# Reshaping a nanobody against a bacterial 2Fe-2S ferredoxin

An aspartate stands out on an exposed strand of the target, a bacterial 2Fe-2S ferredoxin-type domain-containing protein, offering both a charge and a backbone to pair with. Nearby lie a partly hydrophobic helix and the C-terminal tail. Every structure and outcome here is a computational prediction, and none comes from an assay.

Target: MTMVTFISADGENRLEVDAPAGAVLLEVAQAAGQPLEGTCEGQMACSTCHVIVDAADFDRLPRASEDEEDMLDLAAAATRTSRLACQIILSEQLDALTVRIPGEFNNMQGM

Starting nanobody: QVQLQESGGGLVQAGGSLRLSCTASGRSVSDMVFGWFRQAPGKDREFVAAIQSSDDSTDNAGSVKGRFTISRDNAKNTVYLQMNSLKPEDTAVYYCAALAFDEENPNRGRLYWGQGTQVTVSS

Here is the predicted structure of the unmutated complex.
Amino acid sequence: MTMVTFISADGENRLEVDAPAGAVLLEVAQAAGQPLEGTCEGQMACSTCHVIVDAADFDRLPRASEDEEDMLDLAAAATRTSRLACQIILSEQLDALTVRIPGEFNNMQGM
Amino acid sequence: QVQLQESGGGLVQAGGSLRLSCTASGRSVSDMVFGWFRQAPGKDREFVAAIQSSDDSTDNAGSVKGRFTISRDNAKNTVYLQMNSLKPEDTAVYYCAALAFDEENPNRGRLYWGQGTQVTVSS
Repeated sequence: MTMVTFISADGENRLEVDAPAGAVLLEVAQAAGQPLEGTCEGQMACSTCHVIVDAADFDRLPRASEDEEDMLDLAAAATRTSRLACQIILSEQLDALTVRIPGEFNNMQGM
Repeated sequence: QVQLQESGGGLVQAGGSLRLSCTASGRSVSDMVFGWFRQAPGKDREFVAAIQSSDDSTDNAGSVKGRFTISRDNAKNTVYLQMNSLKPEDTAVYYCAALAFDEENPNRGRLYWGQGTQVTVSS
């Protein structure tokens, strides 16, 4: 089991979900009602499942593929620890994972 | 402990309909968020539809919007996926998922998966 913590874009809400090993993070997020879309059907055709991984957890994940990094380059507000949730599989060795959902980037108006 | 059992899969011709069932045990379906996911041969599992525990609001993936409807029957402790206007592209194993929230900490939940049911849509 992996304890996944979803943090809202403004940091004010946290949801902790205990998920089985082998689950894909996007599936966990969607089952938990998080505002992530998988319009590319998990095939990395777009960057709509963009999450920001907590720095402490980032290096514990397998490295992103070149295709994933290319898609992340297209994502608004991508950071050093950004990943695509459709590419993160919860391993048995991963006891916890914290991610933030970056929906607040659409509030760029008036900045 | 929650257990989920899917049923209702099978072979259907394009344009037809099926209704999938997910029967829960160990907890009331009224206390859980439910989702349906599917995995086609050679593809990753994808979201199909979800229904909330509190107000029965629903969300559907764009590829099935207007054709599939998720619903809940609390008396039978069962969640349904009504699939209409089926296409060969809908061929997949369909999985039920449930998120059960902790009674003492409602910001914490546990995700459960069913075993899956095969849907095959022939052209």

Numbering is sequential along each chain and follows no antibody scheme. The aspartate is target Asp18. At the start, the nanobody's CDR3 runs alongside it and target Glu16, while framework residues cover the helix around target Glu27 and Ala31. Each design is compared with the parent sequence, the best so far, and every change is in the binder.

## Leu99→Glu + Gly109→Val

In CDR3, Leu99 rests on target Val17 and Ala32, and Gly109 makes backbone hydrogen bonds with target Glu16 and Asp18. With both replaced, the modelled interface deteriorates, and no reliable pose emerges. A charge in a hydrophobic patch or a branched side chain in the strand pairing could each be responsible.

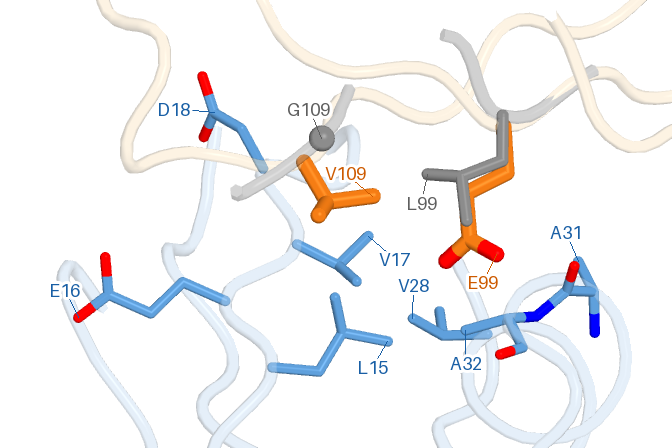
Leu99→Glu + Gly109→Val laid onto the parent's pose near target Glu16, Val17, Asp18 and Ala32, with old side chains gray, new ones orange and target residues blue. The close-ups each come from a single predicted structure, whose polar contacts are dashed; the description keeps to bonds found in a majority of the models.

## Leu99→Trp

This time Leu99, against target Val17 and Ala32, changes alone. The modelled interface again deteriorates, leaving the pose uncertain. Tryptophan is hydrophobic too, so its bulk is the likely problem.

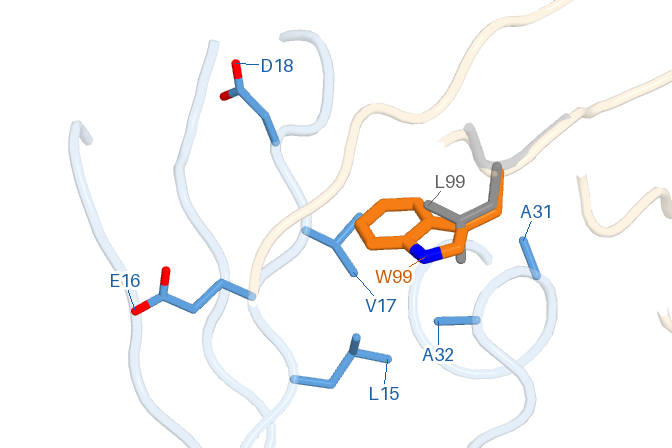
Leu99→Trp laid onto the parent's pose near target Val17 and Ala32.

## Gln52→Arg

Gln52 in CDR2 has no lasting contact with the target. Arginine improves the modelled interface and enters the parent sequence. It only grazes target Asn106, but binder Phe101 gains contact with target Met108, and binder Glu46 no longer sits near the like-charged target Glu41. The benefit may therefore be indirect.

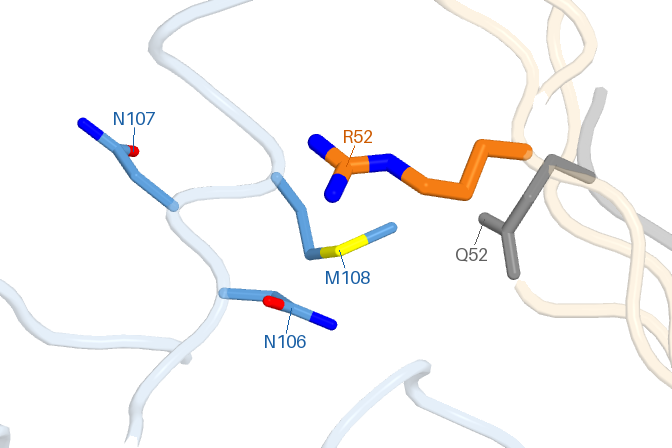
Gln52→Arg beside target Asn106, Asn107 and Met108.

## Leu111→Phe

Leu111 of CDR3 pairs its backbone with target Asp18 and lies against target Val28 and Ala31. The modelled interface deteriorates. The ring keeps these contacts and adds target Ala19 and Pro20, yet binder Phe37 loses target Gln30 and Ala31, and binder Phe101 loses target Met108. The larger side chain may push its neighbours out of place.

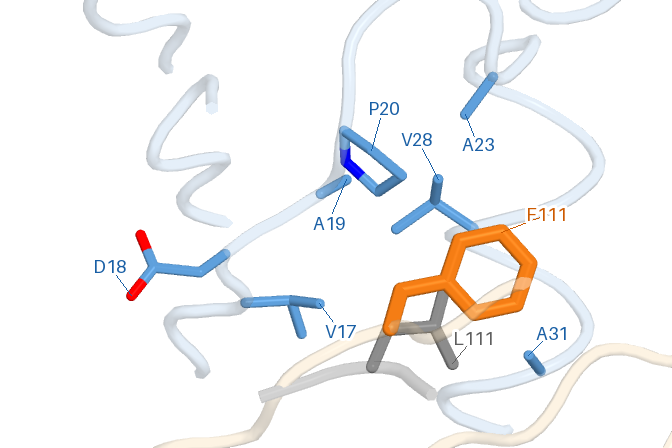
Leu111→Phe among target Asp18, Ala19, Pro20, Val28 and Ala31.

## Pro106→Asn

Pro106 in CDR3 just brushes target Gln109. The swap leaves the modelled interface about the same, and proline stays. Asparagine sits more fully against that glutamine, but contact with an exposed tail may be worth little.

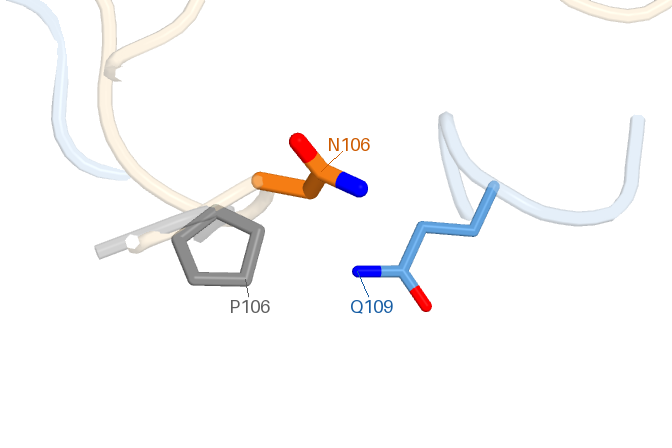
Pro106→Asn next to target Gln109.

## Ser54→Gln

Ser54 of CDR2 makes glancing contact with target Met111. The modelled interface is essentially unchanged, so serine remains. Glutamine leans on target Gln109 and hydrogen-bonds to its backbone, a gain perhaps offset by the cost of ordering a flexible side chain.

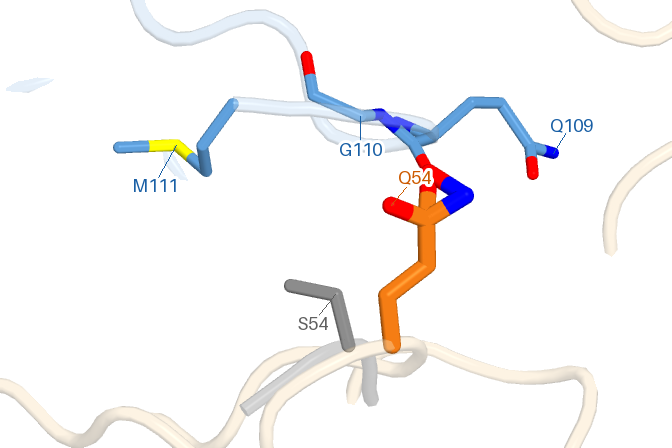
Ser54→Gln near target Gln109, Gly110 and Met111.

## Phe101→Tyr

Phe101 in CDR3 nestles against target Met108 and Met111. Adding a hydroxyl makes the modelled interface deteriorate. Tyrosine contacts target Leu15 in place of the methionines, suggesting that the polar tip shifts the ring away from them.

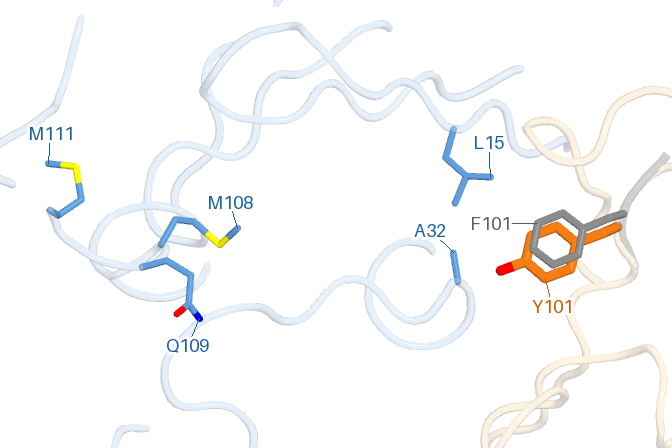
Phe101→Tyr with target Leu15, Met108 and Met111.

## Leu99→Ile

Leu99 still sits on target Val17 and Ala32. With its isomer, the modelled interface improves, and Ile99 is carried forward. It keeps both contacts and adds target Ala31, which binder Leu111 gives up. Given the tryptophan result, this patch seems to suit a compact aliphatic residue, with branching fine-tuning the fit.

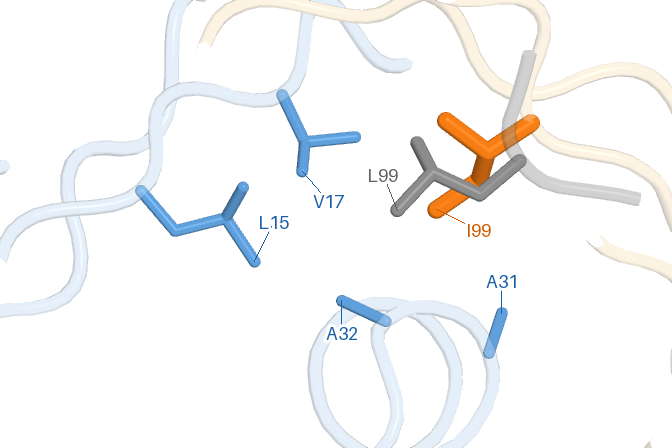
Leu99→Ile against target Val17, Ala31 and Ala32.

## Asp102→Tyr + Asn107→Tyr

Within CDR3, Asp102 has no stable contact, while Asn107 pairs its backbone with target Glu16. The modelled interface improves, and both tyrosines join the parent sequence. Tyr102 hydrogen-bonds to target Asp18, and Tyr107 keeps the pairing while reaching target Gln109. The salt bridge to target Asp18 passes from binder Arg110 to Arg108. Removing a negative charge near an acidic strand may help, but this design cannot apportion the credit.

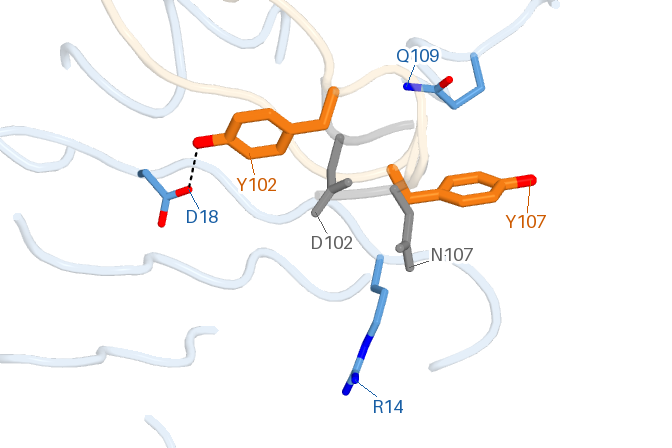
Asp102→Tyr + Asn107→Tyr near target Arg14, Asp18 and Gln109.

## Phe101→Leu + Arg108→Tyr

In the current parent sequence, Phe101 touches target Leu15. Arg108, also in CDR3, lies along target Met3 and Glu16 and forms the salt bridge with target Asp18. The modelled interface deteriorates sharply, with no dependable pose. Losing the positive charge is a plausible cause, although the smaller residue at 101 may contribute.

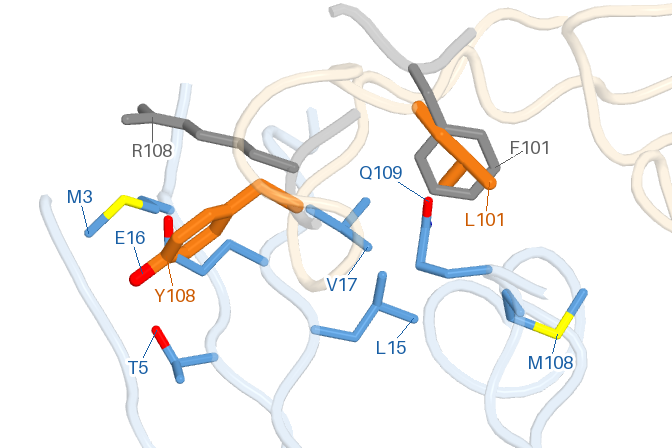
Phe101→Leu + Arg108→Tyr laid onto the parent's pose near target Met3, Leu15 and Glu16.

## Val33→Asn

Val33 in CDR1 contacts target Met108. Little changes in the modelled interface, and valine is retained. Asparagine skims target Ala31 and Ala32, while binder Arg52 loses target Met108 and binder Tyr107 loses target Gln109. These tail contacts appear dispensable.

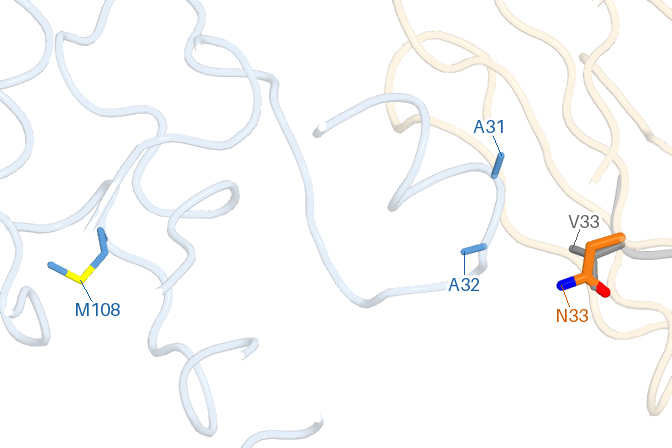
Val33→Asn near target Ala31, Ala32 and Met108.

## Gly109→Asn

Gly109 holds the backbone of CDR3 against target Glu16 and Asp18. A large deterioration of the modelled interface follows, and no pose can be trusted. The tight pairing probably needs glycine's small size or backbone freedom, which would also fit the earlier design containing valine here.

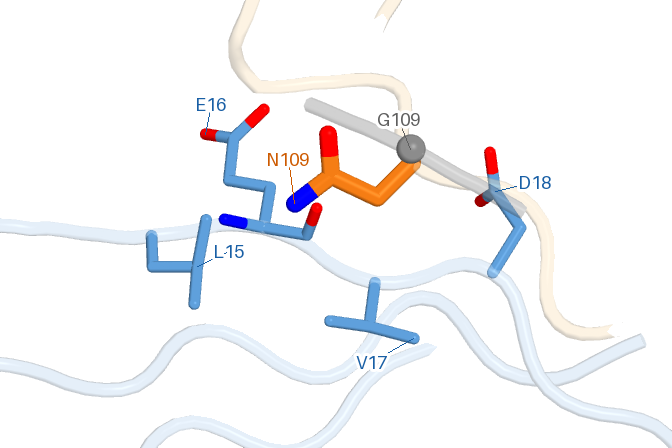
Gly109→Asn laid onto the parent's pose along target Leu15 to Asp18.

## Arg110→Ser

Arg110 of CDR3 lies across target Met1 and Asp18. On shortening it, the modelled interface deteriorates. Serine scarcely reaches target Asp18, and binder Leu111 loses contact with target Ala19. Even without its salt bridge, arginine seems useful for covering the strand and placing positive charge nearby.

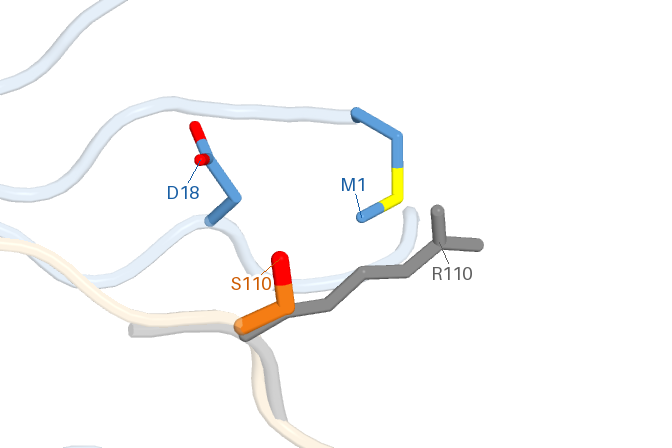
Arg110→Ser beside target Met1 and Asp18.

## Tyr107→Leu

Tyr107 pairs with the backbone of target Glu16 and touches target Gln109. The modelled interface holds about level, and tyrosine stays. Leucine preserves both interactions, so the ring seems unnecessary. This hints that Tyr102 supplied the earlier gain, though it was never tried alone.

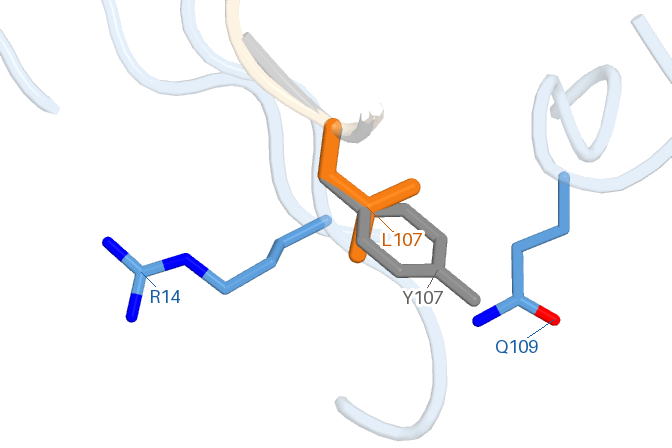
Tyr107→Leu near target Arg14 and Gln109.

## Arg52→Phe

Arg52 now rests against target Met108. With phenylalanine, the modelled interface deteriorates. The ring contacts target Gly33 and Met108, and binder Pro106 gains target Gln109, but binder Ile99 loses target Ala31. Since arginine outdoes both glutamine and phenylalanine, its charge or flexible reach may be what counts.

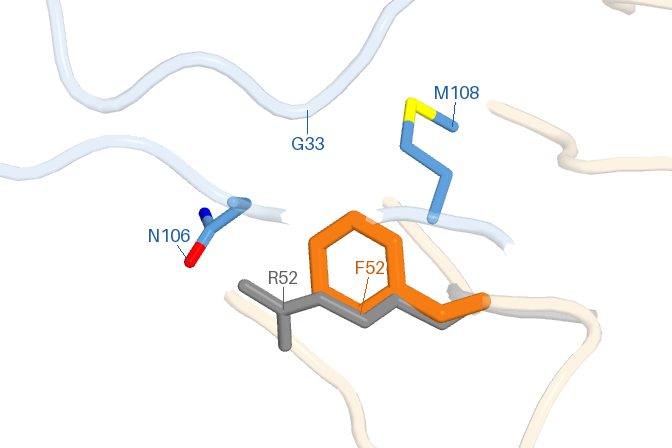
Arg52→Phe among target Gly33, Asn106 and Met108.

## Arg110→Pro

Arg110, spanning target Met1 and Asp18, is replaced by proline. The modelled interface deteriorates severely, and no credible pose is found. Like serine, proline forfeits length and charge. Its ring probably also distorts the backbone between binder Gly109 and Leu111, both of which pair with the target.

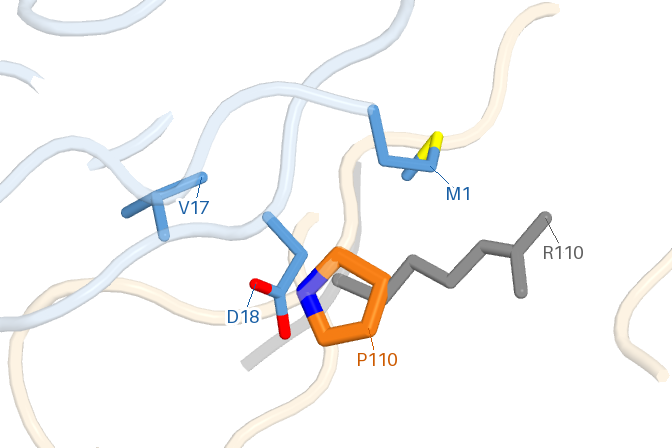
Arg110→Pro laid onto the parent's pose near target Met1, Val17 and Asp18.

## Ala50→Leu

Ala50 in CDR2 makes no consistent contact. The modelled interface improves, and leucine is kept. It reaches target Ala31, probably filling a gap over the helix, and binder Lys43 gains a salt bridge with target Glu41. Meanwhile, binder Arg52, Phe101 and Tyr107 lose their respective contacts with target Met108, Leu15 and Gln109.

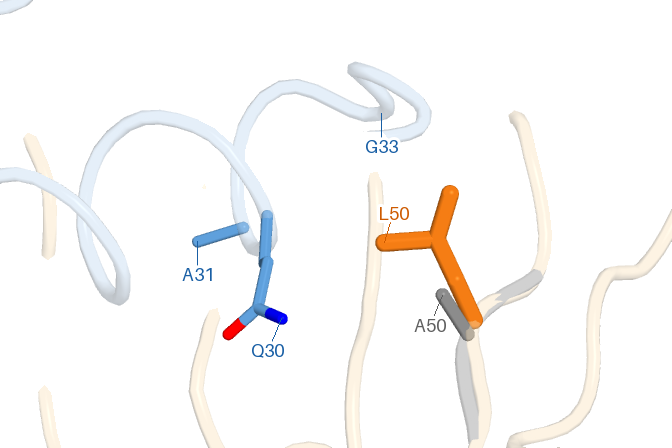
Ala50→Leu facing target Gln30, Ala31 and Gly33.

## The final design

The best design combines Ala50→Leu + Gln52→Arg + Leu99→Ile + Asp102→Tyr + Asn107→Tyr. Its modelled interface is confidently predicted and greatly improved over the start.

Final nanobody: QVQLQESGGGLVQAGGSLRLSCTASGRSVSDMVFGWFRQAPGKDREFVALIRSSDDSTDNAGSVKGRFTISRDNAKNTVYLQMNSLKPEDTAVYYCAAIAFYEENPYRGRLYWGQGTQVTVSS

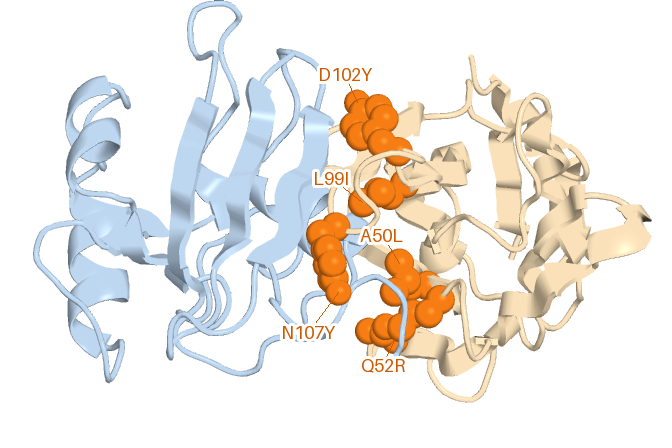
The final complex, with the target pale blue, the binder pale orange and side chains that differ from the start as orange spheres.

## What this target wants from a binder

The predictions favor backbone pairing with target Glu16 and Asp18 through binder positions 107, 109 and 111. Position 109 is best left as glycine, while 107 accepts tyrosine or leucine. Around target Asp18, they favor long, positive side chains at binder Arg108 and Arg110 and a hydrogen-bonding partner at Tyr102, although positions 102 and 108 were only changed alongside others.

On the hydrophobic surface of target Val17, Val28, Ala31 and Ala32, the models prefer medium-sized aliphatic residues: binder Leu50, Ile99 and Leu111. Binder framework residues Phe37, Phe47 and Trp113 cover the helix, and Arg45 forms a salt bridge with target Glu27, though none was varied. Toward the tail, the predictions favor binder Phe101, along with Arg52, which ends up hydrogen-bonded to the backbone of target Gly33.

The models argue against large rings at binder positions 99 and 111, tyrosine at 101, phenylalanine at 52, a side chain at 109, and serine or especially proline at 110. Extra contacts with target Gln109 alone bring no predicted gain.